# Design review: a minibinder against a bacterial CYTH-like domain-containing protein

The target was a CYTH-like domain-containing protein from bacteria.

Target sequence: MKAIEIERKFLVRDDSWRACADEPHVLQQAYLCLDQNCIRVRLIDGHSARLTIKFRSPGLAREEFEYDIPVEEARDLLLHAGHVLEKTRYRVLHDGRSWEVDVFAGAYQGLTLAEIEMASENDRFNLPQWLGREVTGEKRYSNRAMAAAPRTQLAAQGTAGWPLNPLPQSSLRPD

Starting binder sequence: SKKNYTEEEYEEAKRMLDELLENYKGDGFIVLKLKVLFRRFRDGKMKFRVIKRTFELFFKFYQ

The two are predicted to dock like this:
Amino acid sequence: MKAIEIERKFLVRDDSWRACADEPHVLQQAYLCLDQNCIRVRLIDGHSARLTIKFRSPGLAREEFEYDIPVEEARDLLLHAGHVLEKTRYRVLHDGRSWEVDVFAGAYQGLTLAEIEMASENDRFNLPQWLGREVTGEKRYSNRAMAAAPRTQLAAQGTAGWPLNPLPQSSLRPD
Amino acid sequence: SKKNYTEEEYEEAKRMLDELLENYKGDGFIVLKLKVLFRRFRDGKMKFRVIKRTFELFFKFYQ
Repeated sequence: MKAIEIERKFLVRDDSWRACADEPHVLQQAYLCLDQNCIRVRLIDGHSARLTIKFRSPGLAREEFEYDIPVEEARDLLLHAGHVLEKTRYRVLHDGRSWEVDVFAGAYQGLTLAEIEMASENDRFNLPQWLGREVTGEKRYSNRAMAAAPRTQLAAQGTAGWPLNPLPQSSLRPD
Repeated sequence: SKKNYTEEEYEEAKRMLDELLENYKGDGFIVLKLKVLFRRFRDGKMKFRVIKRTFELFFKFYQ
């Protein structure tokens, strides 16, 4: 039986988390979502790749299946994707808990999100001081919604159309 | 060869694939996805119930 995945998601208000971060991984990924069921391809650091299928079930249980795939298959899938989400993922230890901090590139440059996976809805933990507003459940910050954004960079320009527009570079630079 | 499926399951998955490839003819991105998915199943990495549910999503999405 697959466990229910429970996550909380936050904006990140400063870069002090970097002092406690492990070696990062560069993730390039694309989604095809069909009626809240999603198929994700993810290229990791350019040399390994995974295919993930997430099924929405009538219960609370959400089934997830993940398979290693050849890197060349992942590259082919990413080349044909309408939008590729690019981010660098850090694992950050705080008060005995492991956080995932994602620093986005490309169309979402300037966005940093933190996530924590919980054992249950009543799981308790101390919030790091580097967290900003909680955005759990906000559709615009879901990977699915962010990956479905139209490729409109050529039509959008100059204006910081958050988060759907490319930003000027200096990507991944801390303040 | 190692198998996570019966001959009947293989033939059903192949039939579903062939119909989906025809339905999505002209959409190279979806065609590529269908083929990648089928290879995971054919190679014994994906169980029949998973490929069947996945292909059913593509049928539903088609119309």

All structures and binding effects described here were computed, not measured.

## The binder loop and its flanking helices

M46F, in a binder loop, sharply reduced predicted binding relative to the starting design. The methionine had rested against target Y67, whereas the phenylalanine variant could not be placed reliably on the target. A rigid ring may fit poorly in a space that suits a slender, flexible chain.

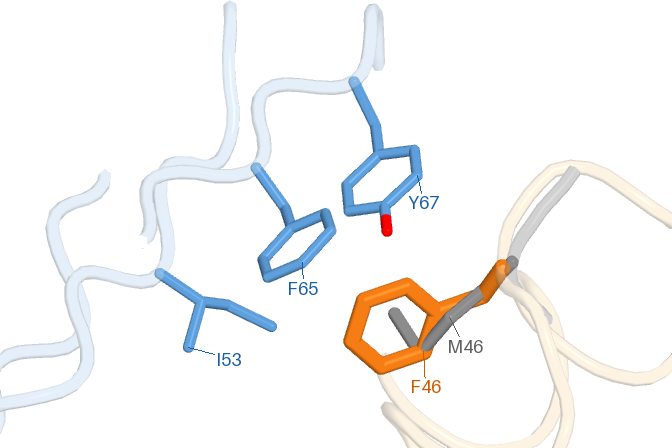
Binder M46F, overlaid on the earlier design's pose, near target I53, F65 and Y67, with the old side chain gray, the new one orange and target residues blue. These views use one predicted model apiece and draw its polar contacts as dashes; some don't hold up in repeat predictions, and the text doesn't count them.

R40D, in binder helix 2, also scored far below the starting design. The arginine had touched target I69 and formed a salt bridge with target E73; with aspartate, no dependable binding mode emerged. A negative charge so near that glutamate was probably repelled.

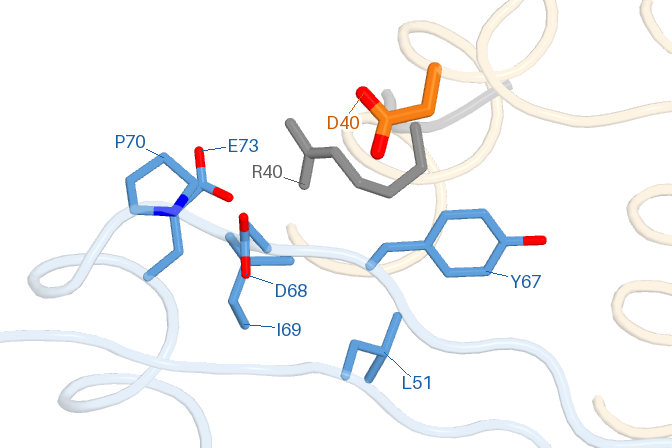
Binder R40D with target L51, Y67, D68, I69, P70 and E73.

Predicted affinity decreased with F58Q, in binder helix 3. The phenylalanine had lain against a hydrophobic cluster of target L32, L34 and I39, and the glutamine variant's placement was uncertain. A polar amide was presumably a poor cover for these nonpolar side chains.

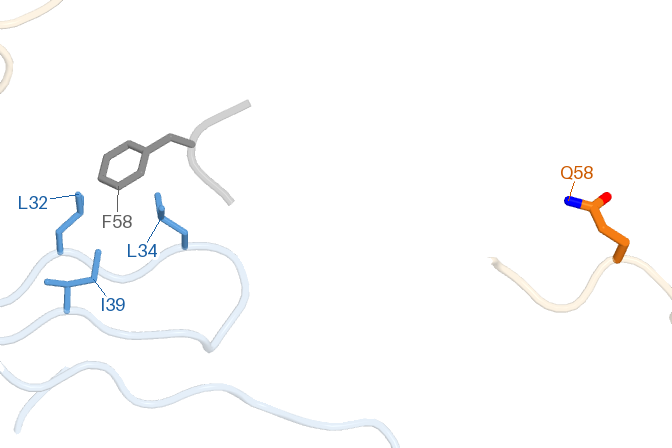
Binder F58Q, overlaid on the earlier pose, with target L32, L34 and I39.

F61I, a turn farther along helix 3, was predicted to destabilize the complex. The ring had contacted target L34, but the mutant complex was too uncertain for contacts to be assigned. Isoleucine branches close to the backbone, which may have limited its reach or suited the helix less well.

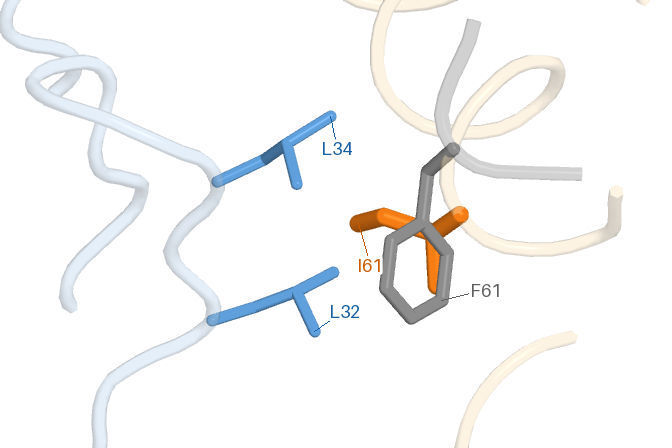
Binder F61I beside target L32 and L34.

With V50S, also in helix 3, the modelled interface deteriorated severely. Valine had met the rings of target F55 and F65, both on strands, and serine left the binder without a convincing position. Its small, polar side chain likely offered little to this aromatic surface.

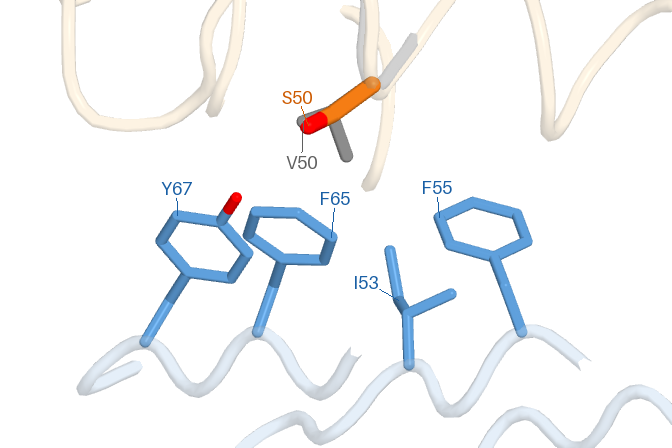
Binder V50S, overlaid on the earlier pose, with target I53, F55, F65 and Y67.

V50K likewise caused a large drop in predicted affinity. No trustworthy arrangement replaced the valine's contacts with target F55 and F65. Since both a small polar residue and a long charged one fared badly, the site appeared to need a nonpolar side chain.

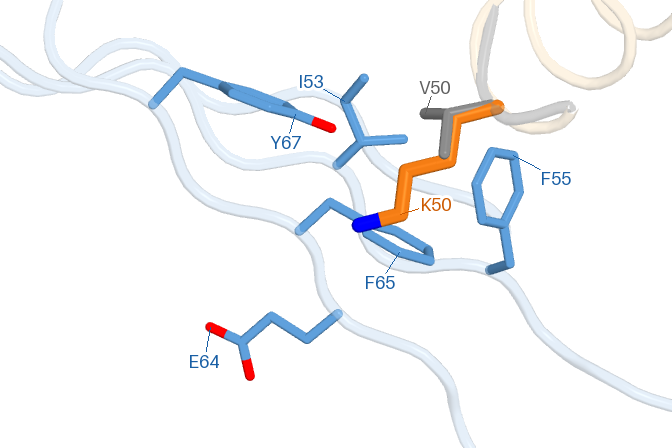
Binder V50K, overlaid on the earlier pose, with target I53, F55, E64, F65 and Y67.

The charge reversal K60E, near the end of helix 3, scored below the starting design, which remained the current lead. The lysine had only grazed target D35, and the variant had no reliable placement. So slight a contact explained little, although repulsion between the new glutamate and that aspartate was plausible.

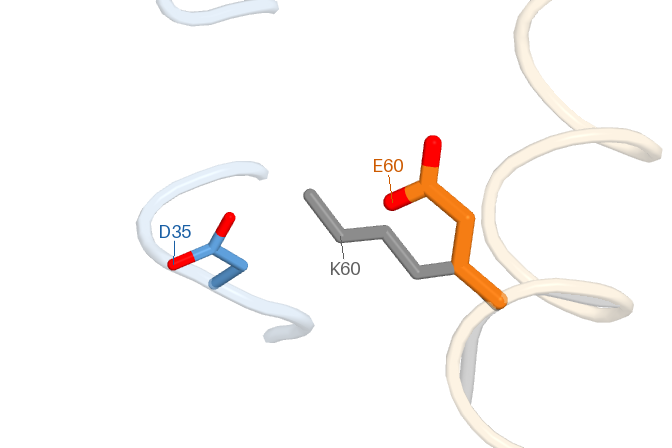
Binder K60E, overlaid on the earlier pose, with target D35.

R40V, in helix 2, greatly increased predicted affinity and became the current lead. Valine gave up the contact with target I69 and the salt bridge to target E73, settling against target Y67 instead. Binder R39 gained packing against target E73, while binder F29 lost touch with target L77. The salt bridge from position 40 was evidently dispensable, and a compact hydrophobic group seemed to suit the neighboring tyrosine better than either charge tried.

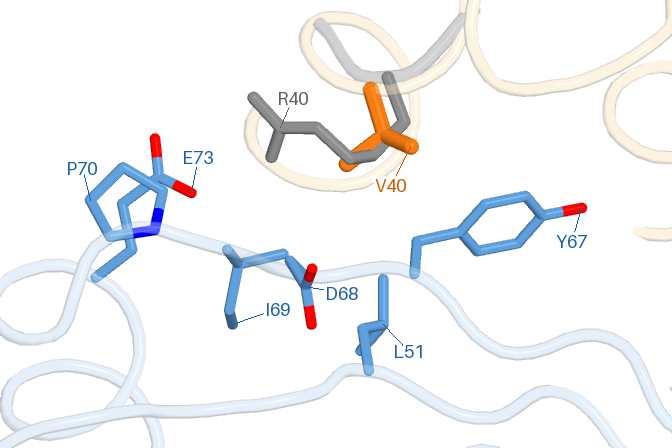
Binder R40V with target L51, Y67, D68, I69, P70 and E73.

M46L, made in the loop of this V40 lead, was predicted to destabilize the complex strongly. Methionine had contacted target Y67, but the leucine design yielded no credible bound structure. Together with the phenylalanine result, this suggested that hydrophobicity alone was insufficient and that methionine's unbranched shape mattered.

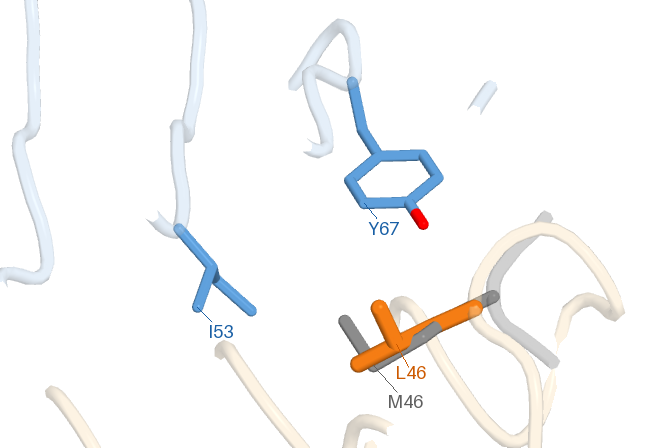
Binder M46L near target I53 and Y67.

## Helix 3 along the target's strands, and the start of helix 2

R53K, in helix 3, left predicted binding essentially unchanged and was not carried forward. Like arginine, lysine lay against target F55 and formed a salt bridge with target E63. Both residues offer a hydrocarbon stem ending in a positive charge, which probably made them interchangeable here.

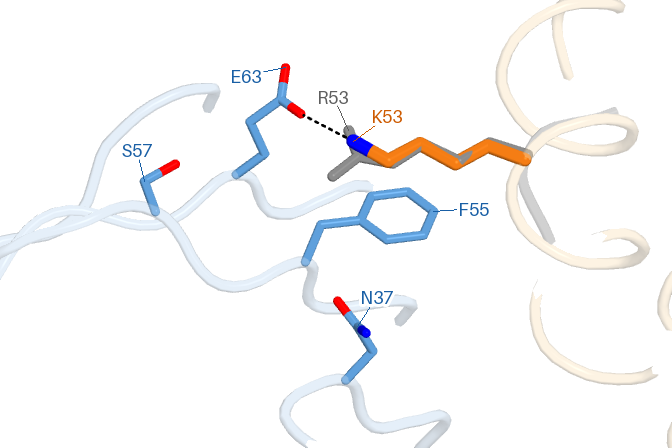
Binder R53K with target N37, F55, S57 and E63.

G28P, at the start of helix 2, improved predicted binding and joined R40V in the current lead. Neither the glycine nor the proline touched the target consistently in this comparison, so contacts did not explain the gain. Proline restricts the backbone and is often tolerated in a helix's first turn, so it may have steadied the binder's own fold.

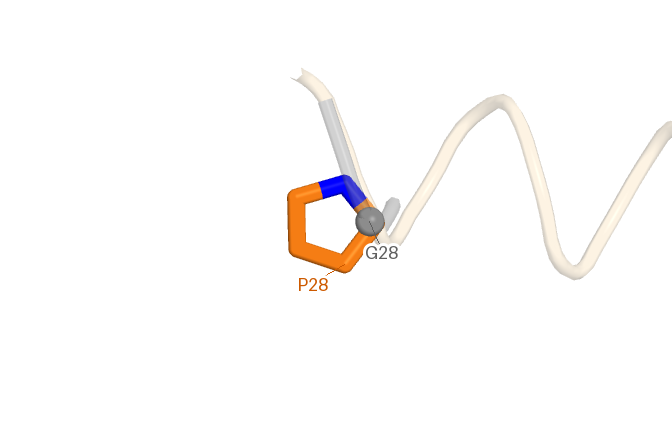
Binder G28P, with no target residue close enough to be drawn.

R53I scored below this new lead. Isoleucine kept the contact with target F55 but lost arginine's salt bridge to target E63 and its hydrogen bond to target S57. Elsewhere, binder F29 picked up target A81. Given that lysine had been tolerated, the missing positive charge was the likeliest cause.

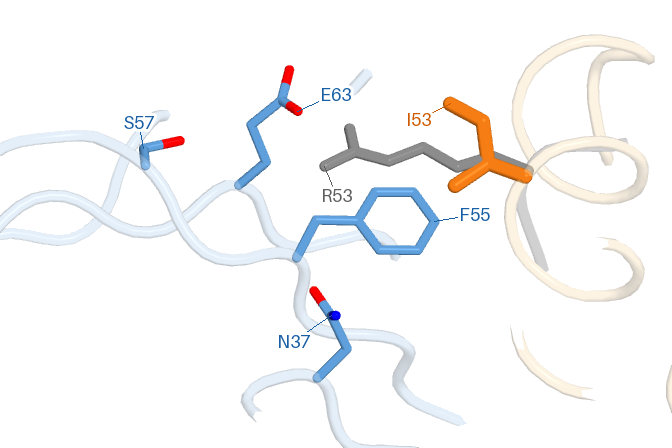
Binder R53I with target N37, F55, S57 and E63.

With F61M, predicted affinity stayed about level, and the current lead kept its phenylalanine. The ring had contacted target L34 and D35, whereas methionine reached target L32. Target L34 also lost its contact with binder F58 and gained one with binder K60. An aromatic ring thus seemed optional, perhaps because a long, flexible chain could find alternative packing that isoleucine could not.

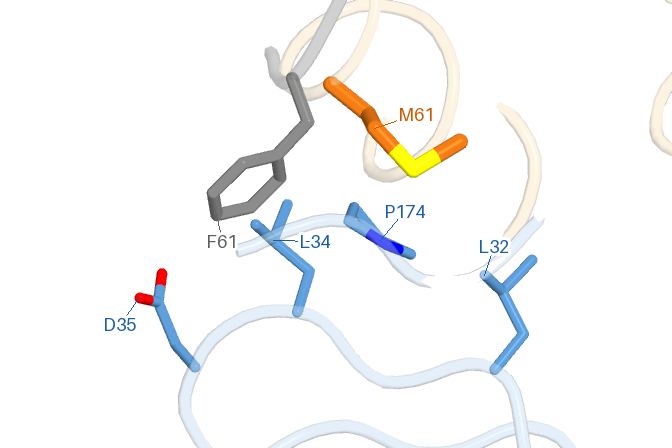
Binder F61M with target L32, L34, D35 and P174.

The modelled interface deteriorated with L57A, in helix 3. Leucine had spanned target N37 and F55, while alanine touched only target L34. The contact between binder L37 and target L51 also disappeared, as did the hydrogen bond from binder R53 to target S57. A methyl group was probably too small to fill the space leucine had occupied.

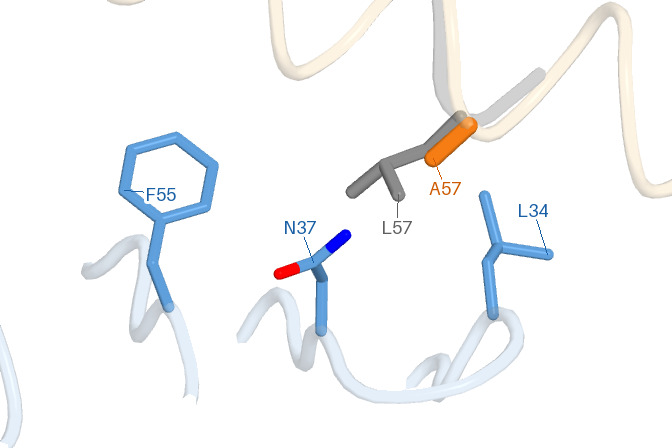
Binder L57A with target L34, N37 and F55.

F58I reduced predicted binding relative to the current lead. Of the ring's partners, target L32, L34 and I39, isoleucine retained only I39, and binder R53 again lost its hydrogen bond to target S57. With glutamine also disfavored, the position appeared to need both nonpolar character and enough breadth to cover the cluster.

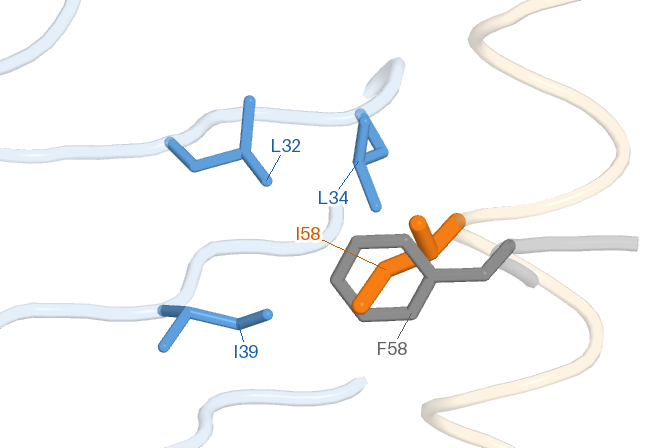
Binder F58I with target L32, L34 and I39.

## Salt bridges and the hydrophobic face of helix 2

Predicted affinity fell with R39M, in helix 2. Methionine stayed against target E73 and added a contact with target P70, but could not reproduce arginine's salt bridge to the glutamate. The hydrogen bond between binder R53 and target S57 was lost too. With valine already at binder position 40, this mutation removed the remaining charged partner of target E73, a loss that the extra packing apparently did not offset.

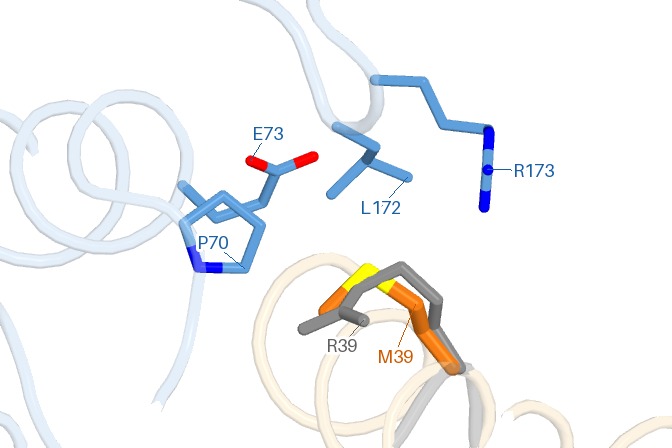
Binder R39M, with the old binder overlaid on the new pose, near target P70, E73, L172 and R173.

F29L, early in helix 2, scored about the same as the current lead and was not adopted. Leucine met target H80, on a helix, just as phenylalanine had. A smaller aliphatic side chain seemed sufficient for this contact.

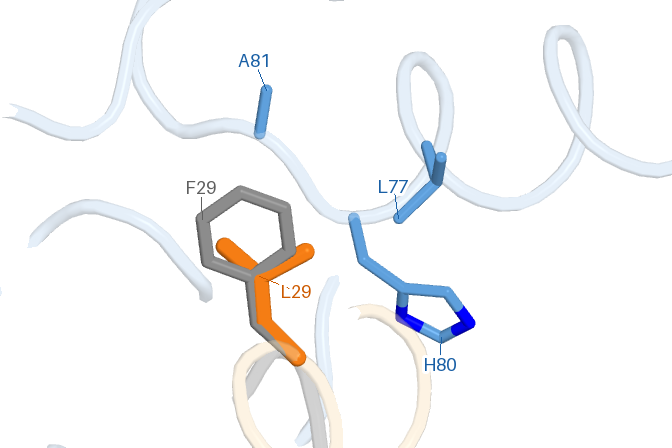
Binder F29L, with the old binder overlaid on the new pose, near target L77, H80 and A81.

R49V, in helix 3, made no appreciable difference to predicted binding, so the arginine stayed. Its salt bridge to target E63 vanished, and valine found no lasting partner. Binder V50 lost contact with target F55 and binder R53 lost its hydrogen bond to target S57, while binder F29 gained target A81. Binder R53 still paired with target E63, which may have made a second bridge redundant. The result also cautioned against blaming earlier declines on that hydrogen bond alone.

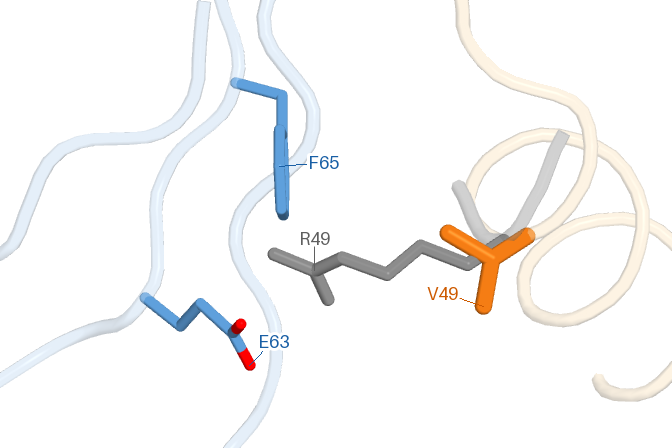
Binder R49V beside target E63 and F65.

K33L, in helix 2, was predicted to stabilize the complex and was taken into the current lead. Leucine preserved the lysine's contacts with target L32 and L77 and also reached target I39, while binder F29 gained a contact with target A81. The lysine had sat among nonpolar residues without a salt bridge to the target. Leucine probably filled this site better and avoided the cost of partly burying a charge.

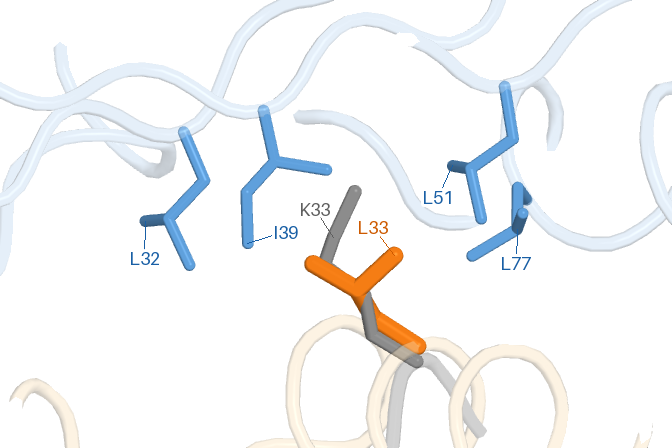
Binder K33L with target L32, I39, L51 and L77.

## The interface as a whole

The best design combined G28P, K33L and R40V. It scored far above the starting design, and its interface was predicted with confidence.

Final binder sequence: SKKNYTEEEYEEAKRMLDELLENYKGDPFIVLLLKVLFRVFRDGKMKFRVIKRTFELFFKFYQ

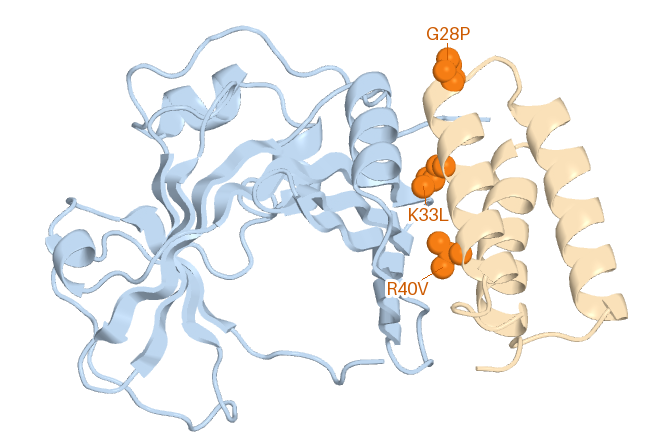
The whole final complex, with the target pale blue, the binder pale orange and the side chains changed by G28P, K33L and R40V as orange spheres.

The predictions favored a binder that covered the target's nonpolar strands and neighboring helix with well-fitted hydrophobic side chains. Binder L33 and F58 shared the patch around target L32 and I39, with leucine preferred to lysine at the first position and a broad ring preferred at the second. Binder V40 and M46 met target Y67, calling for a compact nonpolar residue and a flexible methionine, respectively. Binder V50 supplied nonpolar contact with target F65, and binder L57 supplied bulk against target N37 and F55. Binder I30, L32, V36 and L37 also contacted the target but were never varied.

Positive charge was favored at binder position 39, opposite target E73, and at position 53, where arginine or lysine could pair with target E63. Proline was preferred to glycine at binder position 28 and touched target H80 in the final model. There was more freedom at binder positions 29, 49 and 61, which accepted leucine, valine and methionine, respectively.

The predictions argued against acidic residues at binder positions 40 and 60, polar ones at 50 and 58, loss of charge at 39 or 53, and trimming 57 to alanine. Even hydrophobic swaps needed the proper shape: phenylalanine or leucine at 46, and isoleucine at 58 or 61, all reduced predicted binding.